# Fitting a helical minibinder to a surface of mixed charge

How does a small helical protein pair with a surface where acidic, basic and nonpolar groups lie side by side? That was the problem posed by the co-chaperone DjlA N-terminal domain-containing protein from unclassified Deltaproteobacteria. Covering hydrocarbon is generally favorable, but stripping water from a nearby charge is costly unless a partner takes its place.

Every structure and outcome here reflects how a prediction model saw the interface, and none came from an experiment.

The target sequence was: MPHHTDTQLDFWPVLIKQKETMNAADQRQYLGNLIAIATADAVVLMSENAFLAQVCANIGAPPELLVELLENRGSDIELRPLSRYSTRILCLEDMIELAMIDGDVALDEKKVIFVVAQKSGISKDIVLTLIHEARQRLEAAESPVVE

The 71-residue minibinder started as: MTKEEFDKALKIASSFWEIAFEMKKNGASKEDIEKVLKELMKFLKVAFEEATDDQTDQFVELYERRKAELQ

Predicted structure:
């Protein structure tokens, strides 16, 4: 069974609270941002659908909301900032993890991440740091035996 | 938490960050720096129990900004 280092999970105490208290409007925008990543190229992978379902459950959103948003994914969704800074960071982290499901972040996915960050008032330096940390987690999971 | 408690918590967090920056300047390993940041998060976890949503967001903003600066 894979396990995570304490580094990332220990930063979540406040962010876990945020997921538990997210209102319905923020749940909708949160999932909409993730769907924008999943549809940035034409193909939505089965692993991406599984990730979206897990996030939907984690933020306490009803499963029918995710189904609705996926059925309407060809429509432009107005990108609005989530109401709380902590939730904006959580969403960007989930967006980056979704984008890395089958490798590094593609260019089209990067564009979506930076647009959402800009609208959320989150600096490019913070986004680059979040991406760098996600790459380190990916490298640790794929290449643990390096002397 | 009261304004005085919040300001004190921010000052304590700043001290942790100063330690982490000095460690990086002196060539400390990423693992050793992460231990300092883990202790900061333990402190913040206690503070977050009493923090308002606005205070919590300010802690998260500071944390993410300082982490980016440490890179």
């Amino acid at each position: 069974m894979p396990h995570h280092t304490d580094t990332q999970l220990d930063f979540w105490p406040v962010l876990i609270k945020q997921k538990e208290t997210m209102n319905a409007a923020d749940q909708r925008q949160y999932l909409g941002n993730l769907i924008a990543i999943a549809t940035a190229d034409a193909v939505v992978l089965m692993s991406e659908n599984a990730f979206l379902a897990q996030v939907c459950a984690n933020i306490g959103a009803p499963p029918e909301l995710l189904v609705e948003l996926l059925e309407n994914r060809g429509s432009d969704i107005e990108l609005r900032p989530l109401s709380r800074y902590s939730t904006r960071i959580l969403c960007l982290e989930d967006m980056i993890e979704l984008a890395m499901i089958d490798g590094d972040v593609a260019l089209d996915e990067k564009k979506v991440i930076f647009v959402v960050a800009q609208k959320s008032g989150i600096s490019k330096d913070i986004v680059l740091t979040l991406i760098h940390e996600a790459r380190q987690r990916l490298e640790a999971a794929e290449s643990p035996v390096v002397e | 938490m009261t304004k005085e408690e919040f300001d004190k918590a921010l000052k304590i967090a700043s001290s942790f960050w100063e330690i982490a920056f000095e460690m990086k300047k002196n060539g400390a390993s990423k693992e050793d720096i992460e231990k300092v940041l883990k202790e900061l998060m333990k402190f913040l976890k206690v503070a977050f129990e009493e923090a308002t949503d606005d205070q919590t967001d300010q802690f998260v903003e500071l944390y993410e900004r300082r982490k980016a600066e440490l890179q």

The binder's third helix ran from target R84, Y85 and S86, across the nonpolar I89 and I126, toward T129 and E133. Its second helix lay against target F11, P13 and V14.

## The acidic edge around target E133

The first mutant, K30Q+K67D, underperformed the starting design badly in silico. Binder K30, in the second helix, had only grazed target H132 and Q136, while K67, in the third, had rested on T129 and formed a salt bridge with E133. The mutant could not be placed reliably on the target. An aspartate facing E133 may have been repelled, although the two substitutions were not tested separately.

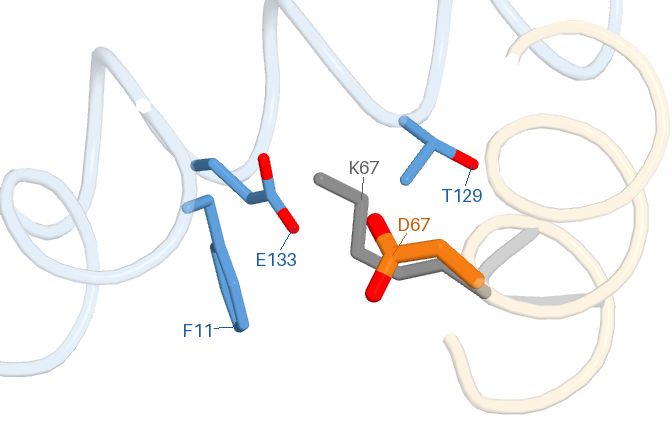
K67D is laid onto the earlier pose near target T129 and E133, with the old side chain gray, the new one orange and target residues blue. These views use one predicted model apiece and draw its polar contacts as dashes; some don't hold up in repeat predictions, and the text doesn't count them.

With E64R, also made on the starting design, predicted affinity rose sharply. Binder E64 had lain on target I89 and I126, holding its negative charge close to that of E93. Arginine kept those nonpolar contacts, reached L130, and formed salt bridges with E93 and E133, although binder K67 stopped packing against E133. The likely advantage was a long stem that covered hydrocarbon, together with a broad guanidinium tip that reached the polar groups beyond. This became the best design so far.

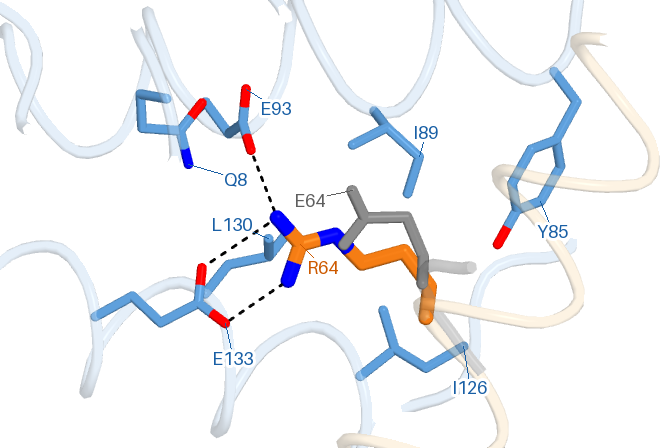
E64R is shown among target I89, E93, I126, L130 and E133.

## The aromatic patches at target F11 and Y85

Adding M41R in the second helix made the modelled interaction stronger, and the substitution was carried forward. Methionine had leaned on target F11, and arginine did the same. A guanidinium group can interact favorably with an aromatic ring, but the unchanged contact did not explain the gain.

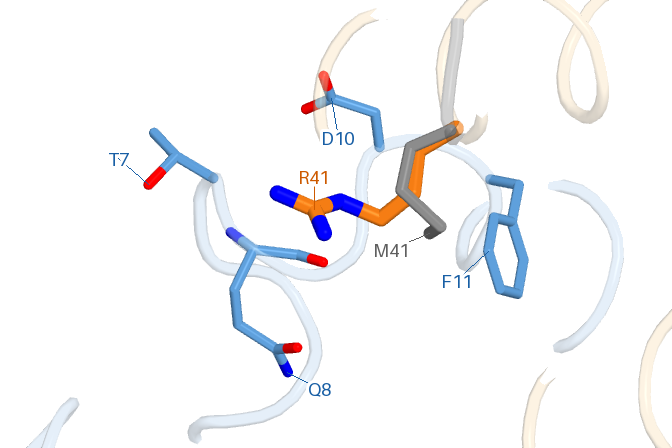
M41R appears beside target T7, Q8, D10 and F11.

D57E, in the third helix, sent predicted affinity steeply down. Binder D57 had nestled against target R84 and Y85, forming a salt bridge with R84 and hydrogen bonds to both the backbone and side chain of S86. With glutamate, no dependable arrangement emerged. The charge was the same, so the extra methylene probably pushed the carboxylate out of position. Hydrogen bonds depend on distance and angle, which can make even a conservative substitution disruptive.

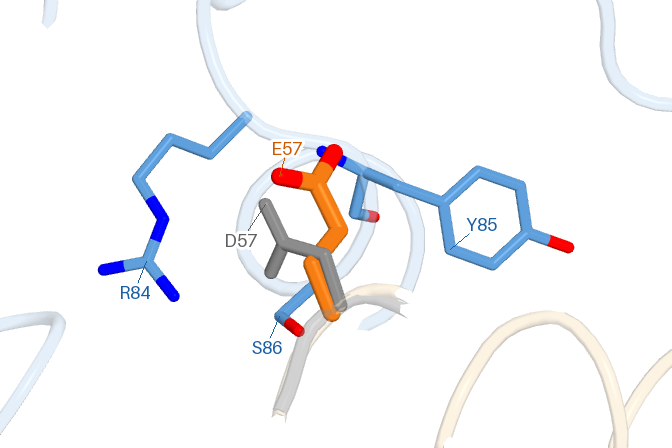
D57E is overlaid on the earlier pose with target R84, Y85 and S86.

The mutant E61Y+K67R was expected to reduce affinity greatly. Along the third helix, E61 had touched target Y85 and K67 had paired with target E133, but the new complex was too uncertain to interpret. Since arginine preserved the positive charge, one might suspect that the tyrosine crowded Y85. Either substitution could have been responsible, however.

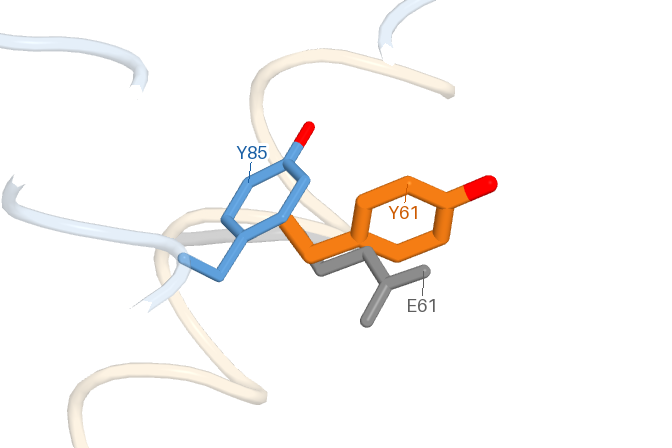
E61Y is superimposed on the earlier pose next to target Y85.

For D57L+Q71E, the modelled interaction became much weaker. Binder Q71, at the end of the chain, had merely brushed target T129 and H132, whereas D57 had held the polar network at R84 and S86. The mutant had no convincing position on the target. Leucine can supply neither a charge nor side-chain hydrogen bonds, which made it the likelier cause, though Q71E may have contributed.

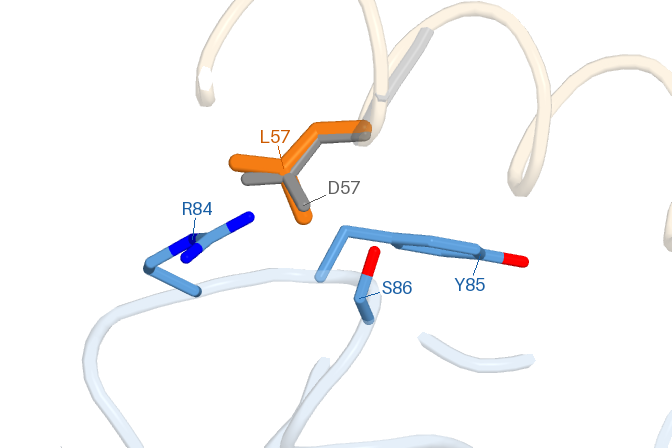
D57L is drawn on the earlier pose against target R84, Y85 and S86.

## The margins near target I126 and F11

R65D fell far short of the best design so far in silico. This third-helix position made only glancing contact with target I126, both before and after, yet the binder shifted on the target. That contact did not account for the loss. Reversing a charge may have disturbed the binder's own helix or its longer-range attraction to the target.

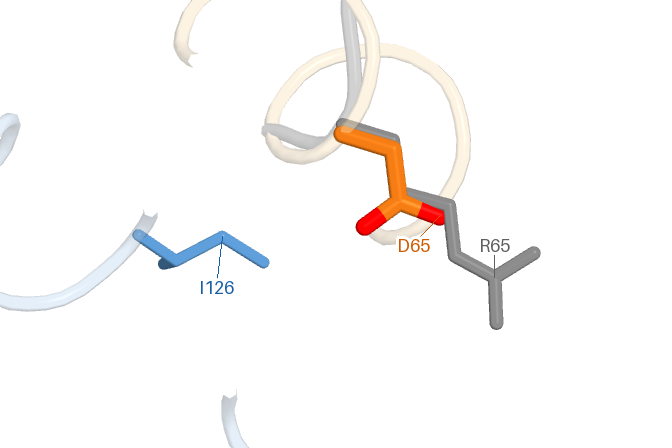
R65D is shown with target I126.

Predicted affinity also dropped heavily with K45W+E61S. By this stage binder K45, in the second helix, only skimmed target D10, while E61 still lay against Y85. No trustworthy complex was obtained. Tryptophan added bulk at one site and serine shortened the side chain at the other, and their effects could not be told apart.

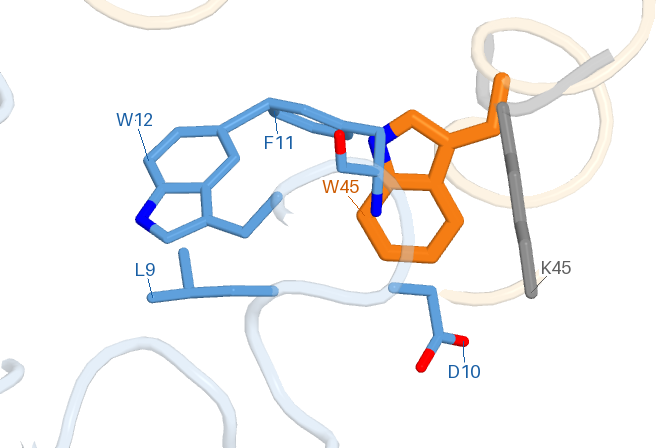
K45W is placed on the earlier pose near target L9, D10, F11 and W12.

L44R+Q71E weakened the modelled interaction severely. Binder L44, in the second helix, had no consistent partner on the target, and Q71 sat at the fringe near target T129 and H132. Even so, the mutant's placement was unresolved, so the contacts offered little explanation. If the leucine helped hold the binder's helices together, a charged replacement could have unsettled the fold.

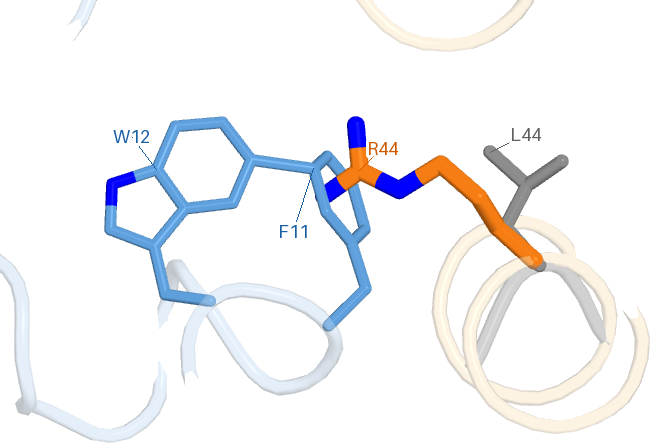
L44R is mapped onto the earlier pose beside target F11 and W12.

## The central face and its flanks

E61W+R64L underperformed by a wide margin in silico. Binder E61 had contacted target Y85, and R64 had stretched across I89, I126 and L130 to pair with E93 and E133. The prediction gave no firm picture of the new contacts. Leucine could not have kept the salt bridges, and tryptophan may have been too large beside Y85, but neither explanation was isolated.

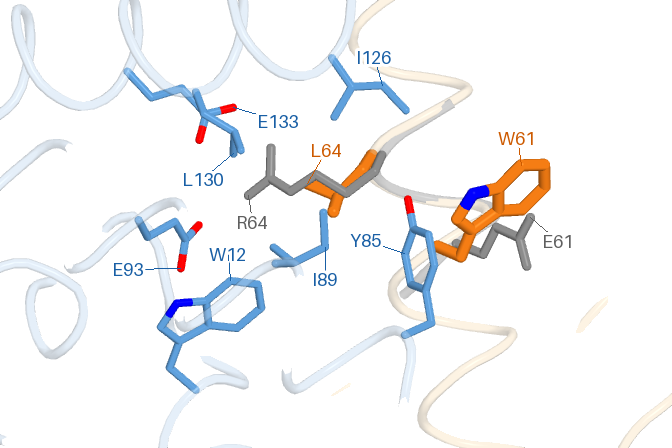
E61W+R64L is laid onto the earlier pose among target Y85, I89, E93, I126, L130 and E133.

With F48I+D57E, predicted affinity fell a long way. Binder F48, in the second helix, had covered target F11 and V14, while D57 had engaged R84, Y85 and S86. The mutant lacked a credible binding geometry. Because D57E alone had already produced a large loss, this result said little about isoleucine at position 48.

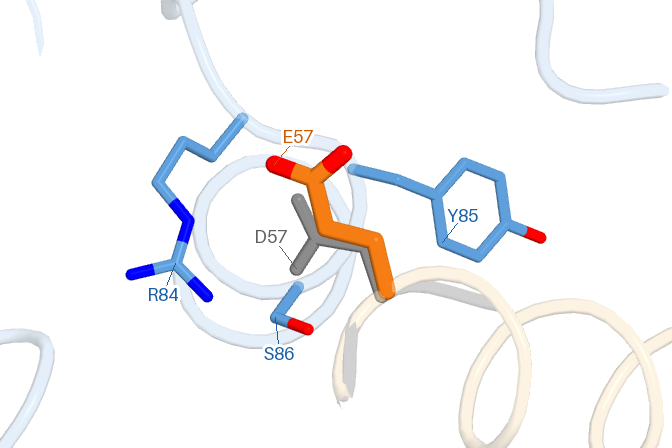
D57E is set on the earlier pose beside target R84, Y85 and S86.

F48V+D53K was likewise expected to reduce affinity substantially. Binder D53, early in the third helix, had met target R84 through packing, a salt bridge and a backbone hydrogen bond. Lysine put a positive charge at that position, while valine offered less surface than F48 to target F11 and V14. Repulsion from R84 was plausible, but with two substitutions and no reliable complex it remained an inference.

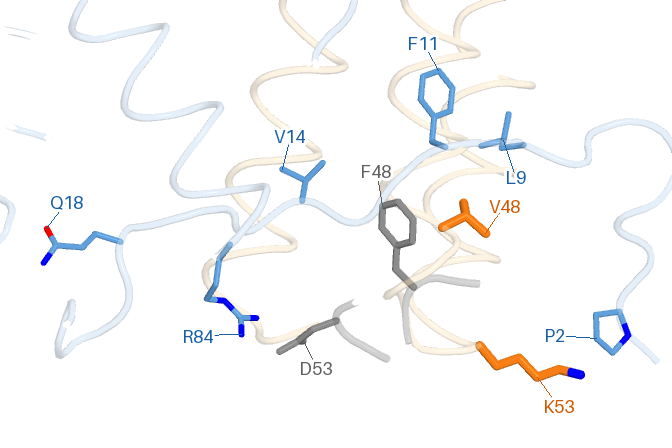
F48V+D53K is shown with target F11, V14 and R84.

F48L+K67V outperformed the best design so far in silico, and both substitutions were kept. Leucine gave up the contact with target F11 and only grazed V14. Valine lost the lysine's salt bridge to target E133 and settled against T129, whose methyl group suits a small nonpolar neighbor.

Contacts also changed elsewhere. Binder D54 gained a salt bridge to target R84 as D53 lost its backbone hydrogen bond there, and binder V60 reached target I89. Binder R64 lost its salt bridge with target E93 but gained a hydrogen bond to T129. The benefit may have come from this reseating of the third helix, and neither substitution could be credited alone.

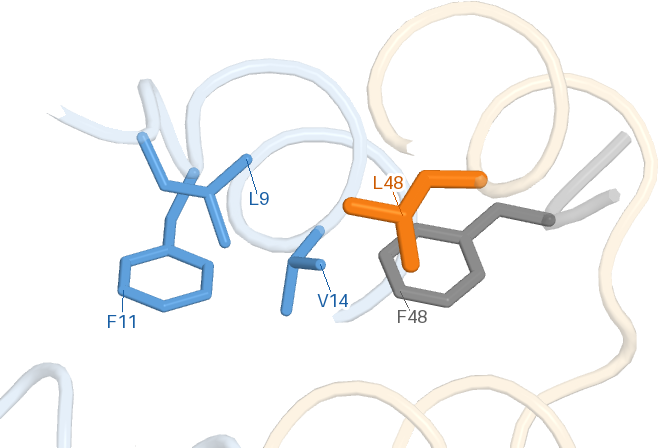
F48L appears near target L9, F11 and V14.

## The third helix over target I89, I126 and L130

Y63P made the modelled interaction far weaker. Binder Y63 had no lasting contact with the target, yet with proline the binder could not be positioned with confidence. Proline lacks the backbone amide hydrogen that a helix uses, so it probably distorted the segment carrying V60 and R64.

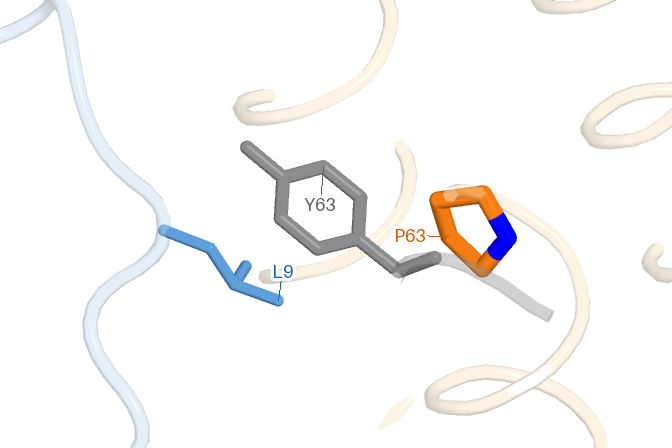
Y63P is overlaid on the earlier pose with target L9.

Predicted affinity fell with R64M, though less drastically. Methionine preserved the packing against target I89, I126 and L130, and binder V60 picked up a contact with target L15. Gone were the hydrogen bond to target T129 and the salt bridge to E133. This suggested that arginine's polar tip added something beyond nonpolar coverage.

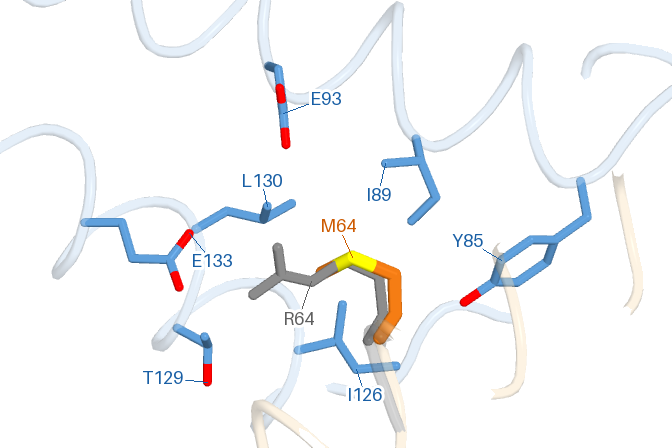
R64M is shown among target I89, I126, T129, L130 and E133.

The combination R41H+R64M underperformed heavily in silico. In the best design so far, binder R41 now lay against target T7 and hydrogen-bonded to the backbone of D6. The shorter histidine found no stable partner, while methionine again kept only the nonpolar contacts. The loss exceeded that of R64M alone, suggesting that arginine's reach at position 41 mattered, at least in this background.

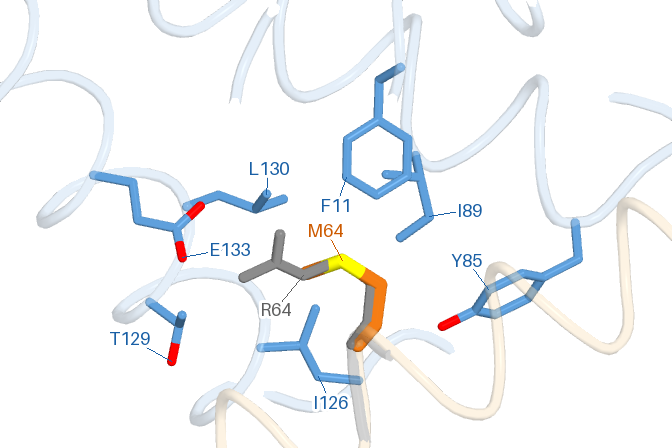
R64M is drawn with target F11, Y85, I89, I126, T129, L130 and E133.

R64K was expected to reduce affinity sharply. Arginine had spanned target I89, I126 and L130 while bonding to T129 and E133, but lysine yielded no well-defined complex. Positive charge alone was apparently insufficient, perhaps because lysine is shorter and lacks arginine's flat array of hydrogen-bond donors. The contacts did not reveal why it fared worse than methionine.

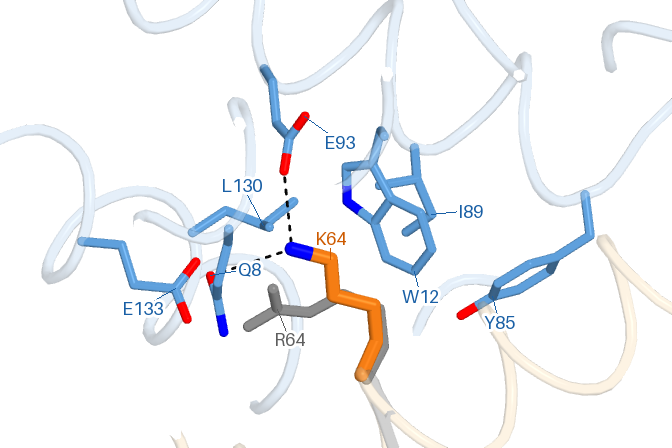
R64K is superimposed on the earlier pose near target Y85, I89, E93, L130 and E133.

## The whole interface

The best design overall carried M41R+F48L+R64's founding substitution E64R, together with K67V. It far outperformed the starting design in silico, and its interface was predicted with confidence.

Its sequence was: MTKEEFDKALKIASSFWEIAFEMKKNGASKEDIEKVLKELRKFLKVALEEATDDQTDQFVELYRRRVAELQ

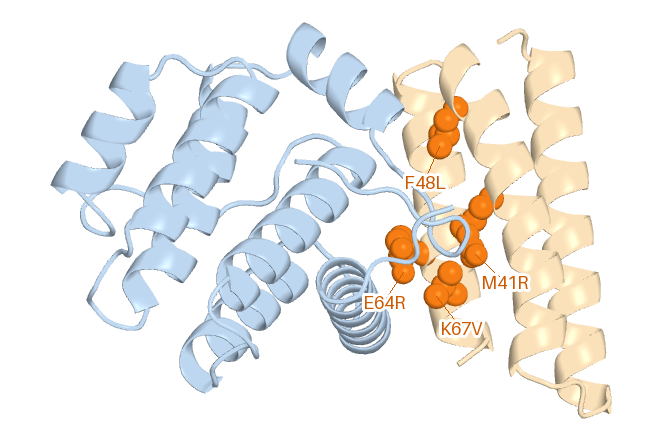
The final complex shows the target in pale blue and the binder in pale orange, with side chains that differ from the start as orange spheres.

What did this target want from a binder? The predictions favored an intact third helix with two precisely fitted side chains. One was aspartate at binder position 57, facing target R84 and S86. The other was arginine at position 64, crossing target I89, I126 and L130 to reach T129 and E133.

Around them, the favored design placed the acidic D53 and D54 by target R84 and kept E61 against Y85. Its small nonpolar V60, V67 and A68 lay against target I89, T129 and I126, respectively. On the second helix, the predictions favored arginine at position 41 near target D6 and T7, where binder K38 also formed a salt bridge with D6. Leucine at 48 and valine at 67 were supported only as a pair.

The predictions argued against lengthening binder D57, exchanging R64 even for lysine, putting aspartate at 65, or introducing proline into the third helix. More tentatively, since the evidence came from paired substitutions, they discouraged replacing binder E61 or L44, or adding like charges opposite target R84 and E133.